Side-chain changes in a minibinder against an SgcJ/EcaC family oxidoreductase

The target was a bacterial SgcJ/EcaC family oxidoreductase.

Target sequence: MDQDTERDLAAIKRLHDIDMRASKEGDFATLRTLMTADAVVLPPGGRPISGRDEIAAHFVRTKAAMRRFEVLDYVLDFAEVRIAGDYAFEWGEIRGSMRVRPDGRPAHSSYKVMRILQKQSDGEWKVHRTIWNENA

Starting binder sequence: GPRFFDRGLEDLSDDELQEFLEAMLDVLENGNSDYIFFFFFFFMYYDLDDLLDQIDISDVDEDIKERARKILRDME

Structure prediction before any mutation:
Amino acid sequence: MDQDTERDLAAIKRLHDIDMRASKEGDFATLRTLMTADAVVLPPGGRPISGRDEIAAHFVRTKAAMRRFEVLDYVLDFAEVRIAGDYAFEWGEIRGSMRVRPDGRPAHSSYKVMRILQKQSDGEWKVHRTIWNENA
Amino acid sequence: GPRFFDRGLEDLSDDELQEFLEAMLDVLENGNSDYIFFFFFFFMYYDLDDLLDQIDISDVDEDIKERARKILRDME
Repeated sequence: MDQDTERDLAAIKRLHDIDMRASKEGDFATLRTLMTADAVVLPPGGRPISGRDEIAAHFVRTKAAMRRFEVLDYVLDFAEVRIAGDYAFEWGEIRGSMRVRPDGRPAHSSYKVMRILQKQSDGEWKVHRTIWNENA
Repeated sequence: GPRFFDRGLEDLSDDELQEFLEAMLDVLENGNSDYIFFFFFFFMYYDLDDLLDQIDISDVDEDIKERARKILRDME
């Protein structure tokens, strides 16, 4: 494995680690920084949301609603990451557990997820496209 | 699973919207965990004003509408 590939994989791992921590903590300001300016999210059962600013506006508008939930665990487990120049393609699983505050029973779920990542001019990688849906 | 998982919010019939709102209220009022991840992502990525608009034009039971409006507006 050459040095450029090692650096790219390390940066992508850093992206994954920040994403998992920010998601667990409800740190929407950090999550916004992990997306490209023209990112698109494809949520289950909904229309695509295009553009980092529009995606972040959803985070702001729903912040009070999200405080009703406590994320107990949040794991991104990518089975495959492939680098092709300034793009990477990855697929895997989102596993999590959460409850409704203050004392809801914990629930566990998993989602299959596929993402396209894009390398930035500073060498960091960001989420460019993401789609996920329930496993069952 | 419930019929509302298979389609976008704007495509729901009034009966499906009522099922959606009953599930939402069961999670938010009673702490029921059956659909907690669905509603977590729903609130993260859907516009609550769009949901309120759909509620307003629907034939959903008035008790359900009133409870849903109260909770959704408190979340804004």

All structures and binding effects described here were computed, not measured.

Step 1 made four changes to the binder: G31->N, F37->I, F43->Y and I71->Y. F37 had lain across target G96, S97, M98, H108, S109 and Y111, and F43 against target A65 and F69, with a backbone hydrogen bond to T62. G31 and I71 had only grazed the target. The variant showed reduced predicted binding. It could not be placed reliably on the target, and no single change could be blamed.

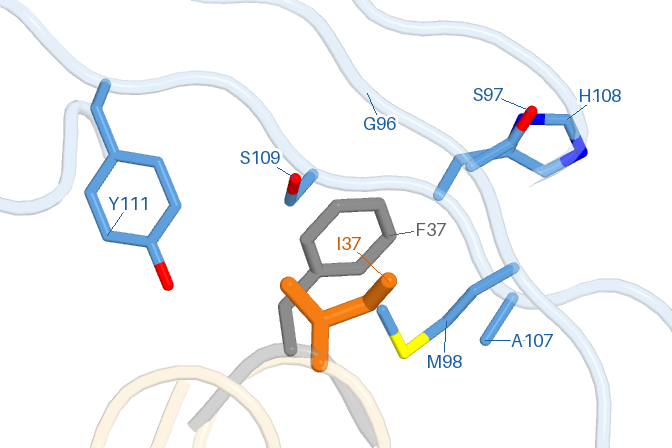
F37->I near target M98, S109 and Y111, with the old side chain gray, the new one orange and target residues blue. Throughout, dashed lines are the polar contacts of just the one model drawn; a bond that most other predictions lack is treated as absent in the text.

Step 2 paired S33->Y, in a loop touching target A107, with F37->V in helix 2. Following these changes, the complex showed impaired binding in the model. Its arrangement was uncertain. Tyrosine may have crowded the loop, or valine, branched close to the backbone, may have weakened the helix.

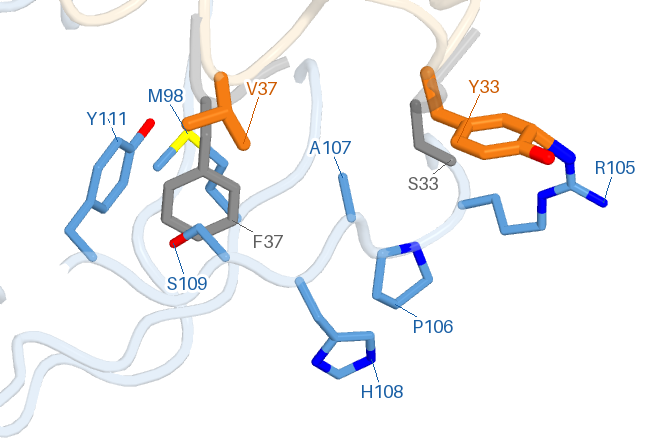
F37->V and S33->Y near target M98, A107 and Y111.

Step 3 introduced L28->K and I36->K. L28, in helix 1, had touched target F69, while I36, in helix 2, had contacted target F69, M98, R99 and V100. The pair gave a severely compromised predicted affinity. No dependable binding mode emerged, plausibly because charged groups are costly to bury against such a nonpolar patch.

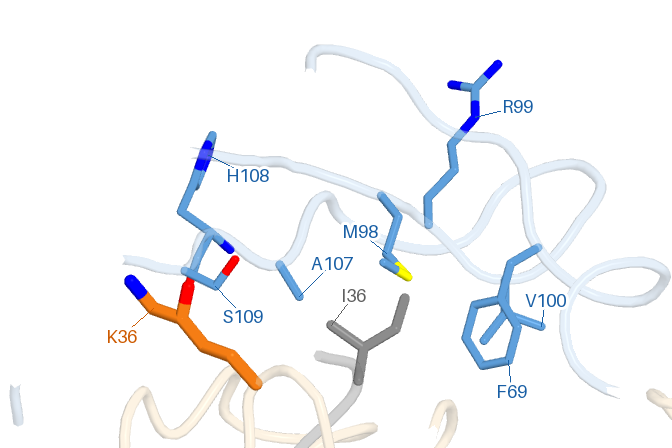
I36->K near target F69, M98 and V100.

Step 4 combined E10->Q, F37->Y, F40->L and Y45->W. E10 had formed a salt bridge with target R47, and F37 had covered the strands around target M98. F40 had contacted target M66, F69, V71 and M98, and Y45 target V41, P43, I49, F59 and W132. The bottom line was that predicted binding was about the same, so the starting sequence remained the working design. Y37 hydrogen-bonded to target S109 and the backbone of S97 and M98, perhaps offsetting the lost salt bridge and the reduced packing of L40 and W45.

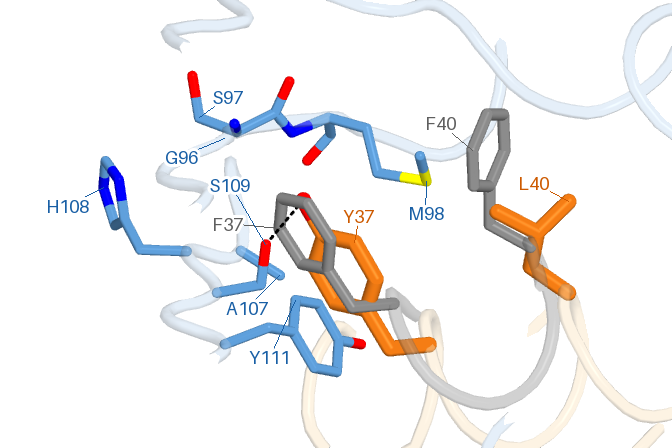
F37->Y and F40->L near target S97, M98 and S109.

Step 5 tested F41->W, where the helix 2 phenylalanine had rested on target Y111 and W132. The variant showed essentially unchanged predicted binding. Tryptophan kept both partners and hydrogen-bonded to target Y111, but neighbors F37 and F40 lost some packing, which may have canceled any benefit.

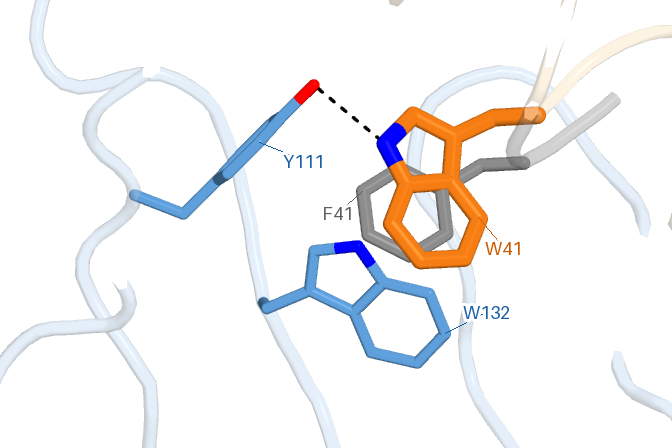
F41->W beside target Y111 and W132.

Step 6 made I36->A and F42->Y. I36 had reached the patch around target F69 and V100, whereas F42 had no lasting contact. Following the changes, modelled binding stayed about level. A36 retained only target M98 and Y42 stayed unengaged. Binder V27 now met target F69, possibly making up for the smaller side chain.

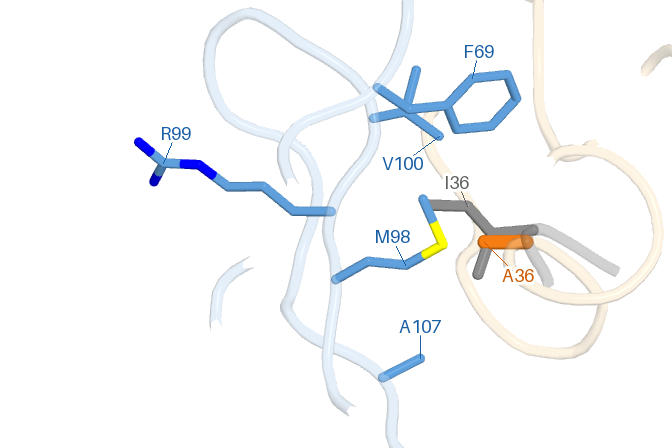
I36->A near target F69, M98 and V100.

Step 7 introduced F41->E and F43->L, replacing the rings against target Y111 and W132 and against target A65 and F69. Predicted affinity was roughly conserved. The binder shifted, with E41 hydrogen-bonding to target Y111 and L43 holding target F69. Neither ring seemed indispensable.

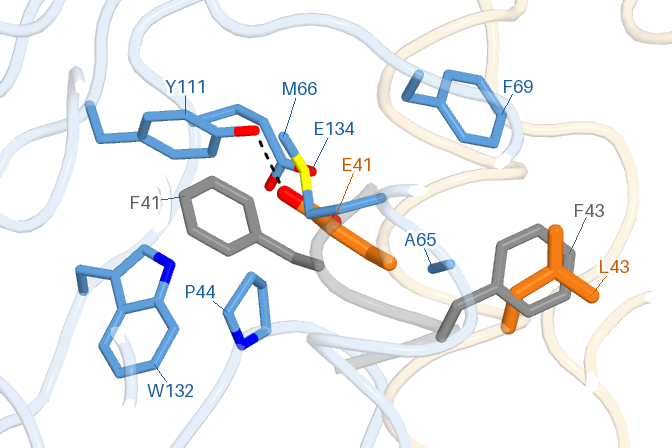
F43->L and F41->E near target A65, F69, Y111 and W132.

Step 8 tried F41->V at that same aromatic contact, together with D47->N in a loop that brushed target H58 and R61. On balance, predicted binding was little affected. V41 only skimmed target P44 and Y111, and N47 stayed loosely near target R61, again suggesting that position 41 was permissive.

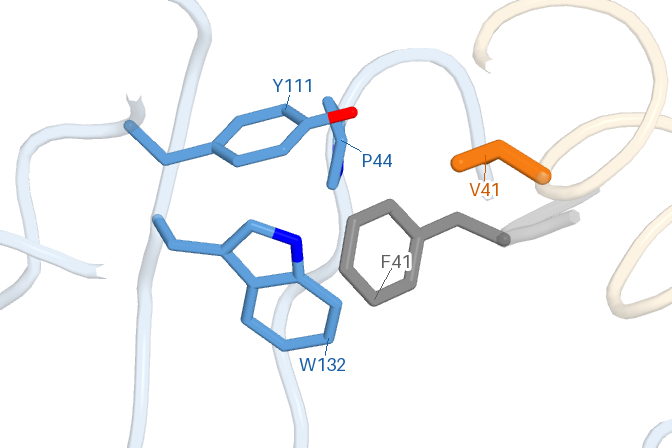
F41->V near target P44, Y111 and W132.

Step 9 paired M44->F with Y46->E. M44, in helix 2, had nestled against target F28, F59 and M66, and the loop residue Y46 had hydrogen-bonded to the backbone of target P44, G45 and G46. The variant showed about the same computed binding. F44 settled against target H58, F59 and T62, apparently an adequate alternative, while E46 gave up the hydrogen bonds.

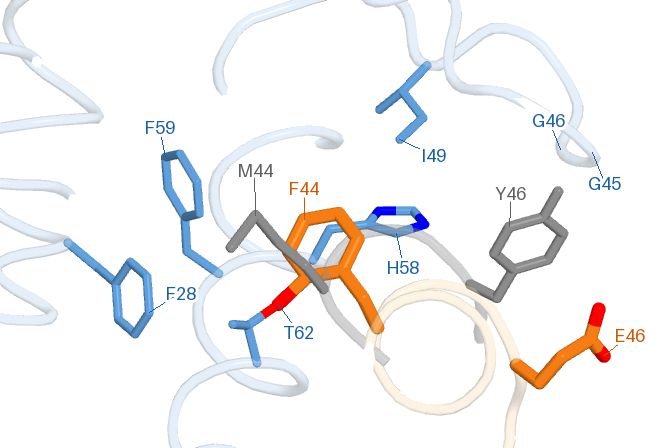
M44->F and Y46->E near target F28, G45, H58 and F59.

Step 10 made S33->W beside target A107 and F37->T at the contact spanning target M98 to Y111. Following these changes, the complex showed greatly impaired predicted binding. Its geometry was unresolved. As in step 2, a bulky loop residue came with a beta-branched helix residue, and either could have been responsible.

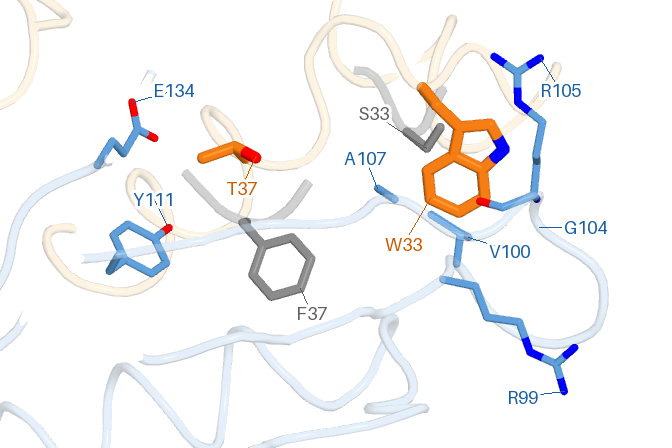
F37->T and S33->W near target R105, A107 and Y111.

Step 11 introduced Y46->P alone, replacing the tyrosine that met the target's P44 to G46 loop. Predicted affinity was compromised. The binder shifted, P46 only brushed target R61, and binder F40 lost target V71. Since the glutamate variant had lost the same hydrogen bonds without penalty, proline's rigid backbone was the likelier cause.

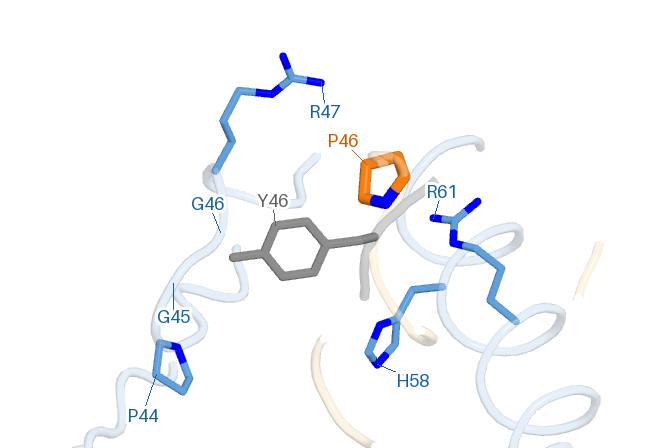
Y46->P near target P44, G45, G46 and R61.

Step 12 tested F37->N alone, removing the ring's broad contact around target M98, S109 and Y111. The upshot was little change in predicted binding. N37 hydrogen-bonded to the backbone of target H108, and binder I36 picked up target A107. Losing the ring therefore seemed insufficient to explain steps 1, 2 and 10, leaving branching or the accompanying changes as candidates.

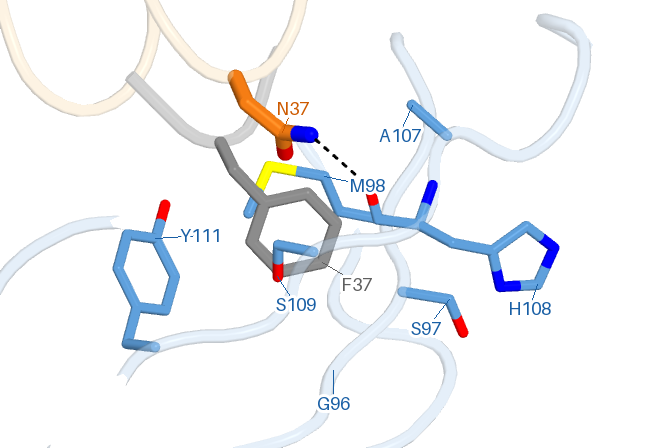
F37->N near target M98, H108 and S109.

Step 13 made F40->Y, in helix 2, where the ring had sat among target M66, F69, V71 and M98. The variant showed improved predicted binding and became the working design. Tyrosine kept all these partners, while binder M44 and M75 gained backbone hydrogen bonds with target T62 and A65, and binder F5 reached target E134. The hydroxyl had no evident partner, so the gain may have come from better seating overall.

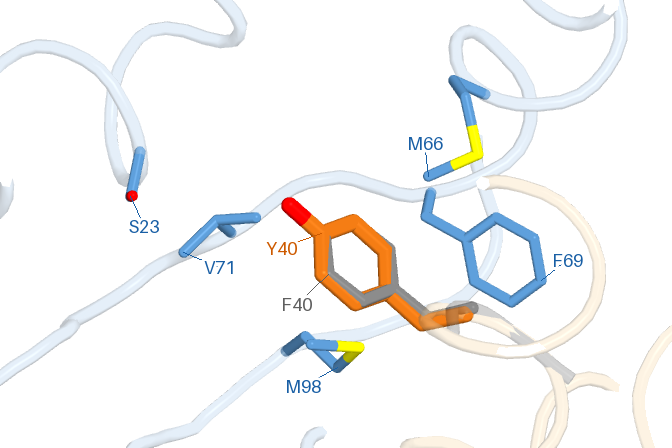
F40->Y among target M66, F69, V71 and M98.

Step 14 combined F38->Y, F42->M, F43->I and Y45->L. F38 had contacted target P44, G45 and Y111, and F42 had grazed target G45. F43 had rested on target A65 and F69, and Y45 had reached from target V41 to W132. Following the changes, modelled binding was much poorer. Y38 and M42 made no lasting contact, I43 kept its packing, and L45 held only target P43 and I49. Tryptophan at 45 had shown the same reduced contacts without a net loss, so that alone did not explain the drop.

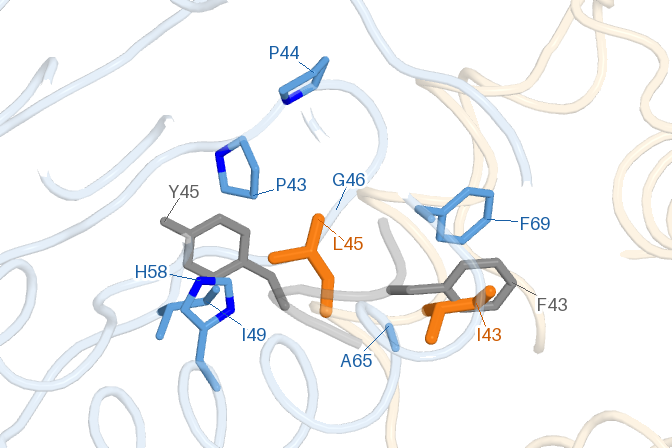
Y45->L and F43->I near target P43, I49, A65 and F69.

Step 15 paired I36->Y with F37->N, replacing neighbors that had both touched target M98. Predicted affinity was badly compromised, and no reliable placement was found. Asparagine had been tolerated alone, though before Y40 was present, so crowding by Y36 or an effect of the combination seemed likely.

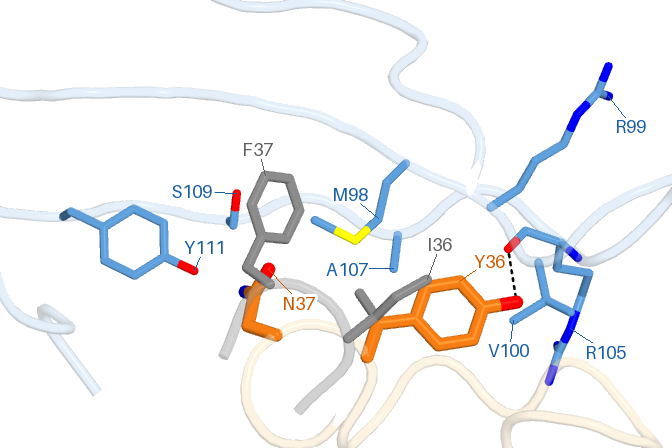
I36->Y and F37->N near target M98, V100 and S109.

Step 16 made two loop changes, F5->M and Y46->N. F5 had touched target E134, and in the working design Y46 only skimmed target H58 and T62. The net result was improved predicted binding, and both changes were carried forward. M5 kept target E134, N46 made only light contacts, and binder D74 gained a salt bridge to target R68 while D47 lost one to target R61. These exchanges did not clearly explain the gain.

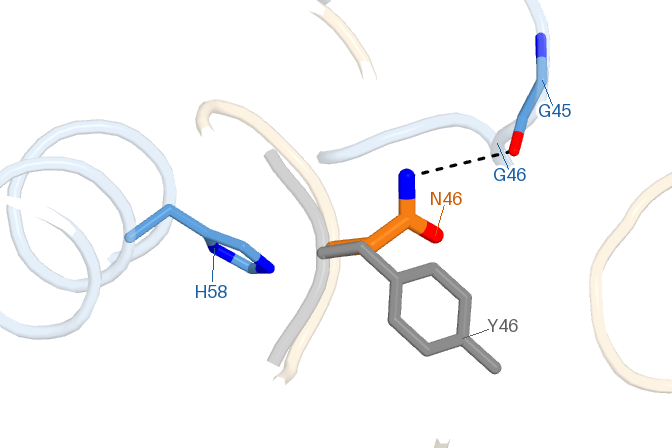
Y46->N near target G45, G46 and H58.

Step 17 introduced L28->R and M44->R. Binder L28 had touched target F69, and M44 had contacted target F28, F59 and M66. The variant showed sharply reduced predicted binding. It had no trustworthy bound arrangement. Echoing step 3, positive charges had replaced nonpolar contacts, and the target's nearby R61 and R68 may have added repulsion.

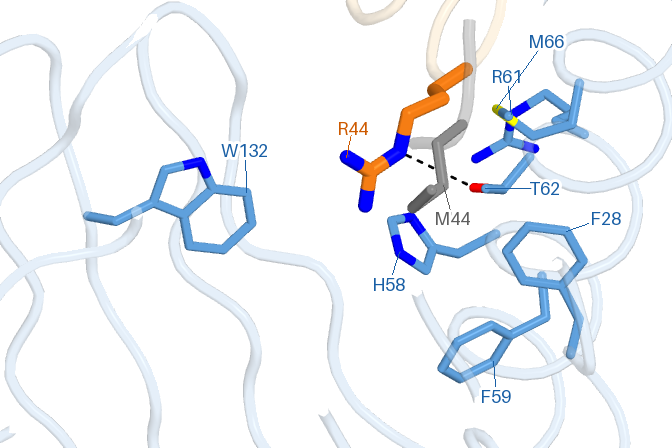
M44->R near target F28, F59, R61 and M66.

Step 18 combined R7->K, L28->F, L48->I and I71->L. L28 had touched target F69 and I71 target R68, while R7 and L48 had grazed target G45 and A65, respectively. Following these changes, the complex showed improved predicted binding, and all four entered the working design. Binder F28 spread across target R68, F69 and V100, and D47 regained its salt bridge to target R61. The other new residues touched only lightly, making the larger ring a plausible contributor, though it was never tested alone.

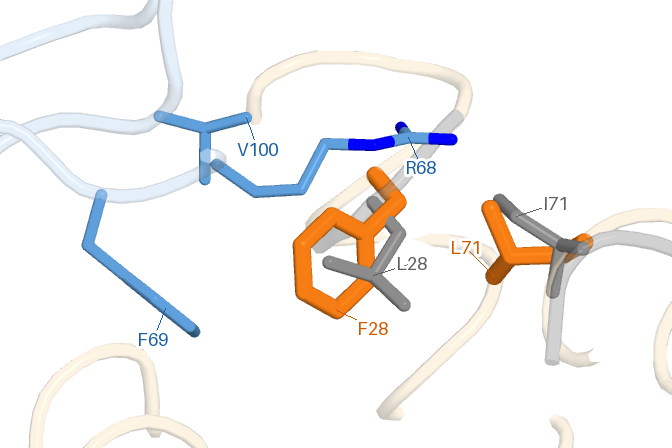
L28->F and I71->L near target R68, F69 and V100.

Step 19 made F28->E, F41->M, F42->Q and L71->Y. Binder F28 had covered target R68, F69 and V100, and F41 target P44, Y111 and W132. F42 and L71 had been marginal contacts. Predicted affinity fell steeply. E28 and Q42 lacked stable contacts, M41 kept target Y111 and W132, and Y71 leaned on target R68. Given the earlier tolerance at 41, exchanging the ring at 28 for a charge was the leading suspect.

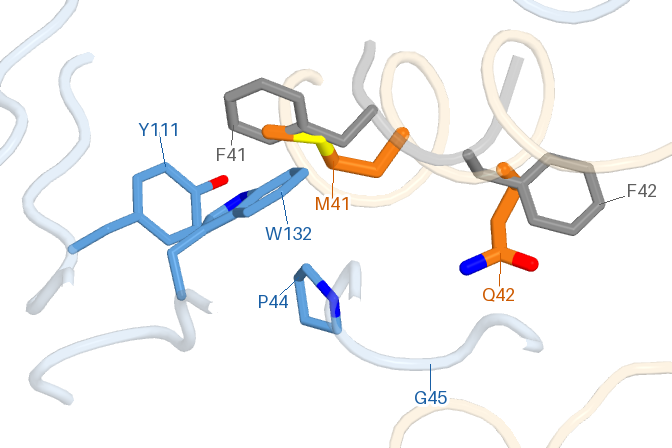
F41->M and F42->Q near target P44, G45, Y111 and W132.

The best design came from step 18 and carried F5->M, R7->K, L28->F, F40->Y, Y46->N, L48->I and I71->L. It was predicted to bind far better than the start, with a confidently modelled interface.

Final binder sequence: GPRFMDKGLEDLSDDELQEFLEAMLDVFENGNSDYIFFFYFFFMYNDIDDLLDQIDISDVDEDIKERARKLLRDME

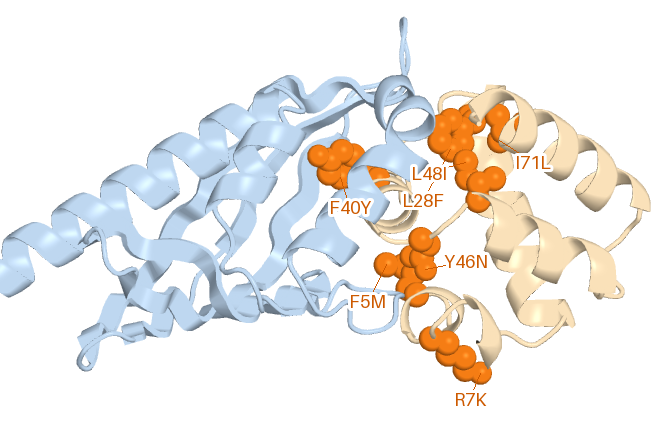
The final complex, with the target pale blue, the binder pale orange and side chains differing from the start as orange spheres.

The predictions favored a largely nonpolar helix 2 face, supported by helix 1, covering the target's surface around M66, F69, M98 and V100. Tyrosine at binder position 40 was the only change that helped in isolation. The preferred design also had phenylalanine at 28, isoleucine at 36, methionine at 44 against target F28 and F59, and tyrosine at 45 reaching target I49 and W132. Position 37 accepted phenylalanine, tyrosine or asparagine, and position 41 was flexible. At the rim, binder E10, D47 and D74 paired with target R47, R61 and R68.

The predictions disfavored proline at binder position 46. They also disfavored variants with charges at 28, 36 or 44, large aromatics at 33 or 36, or beta-branched residues at 37, although these were only ever tested alongside other changes.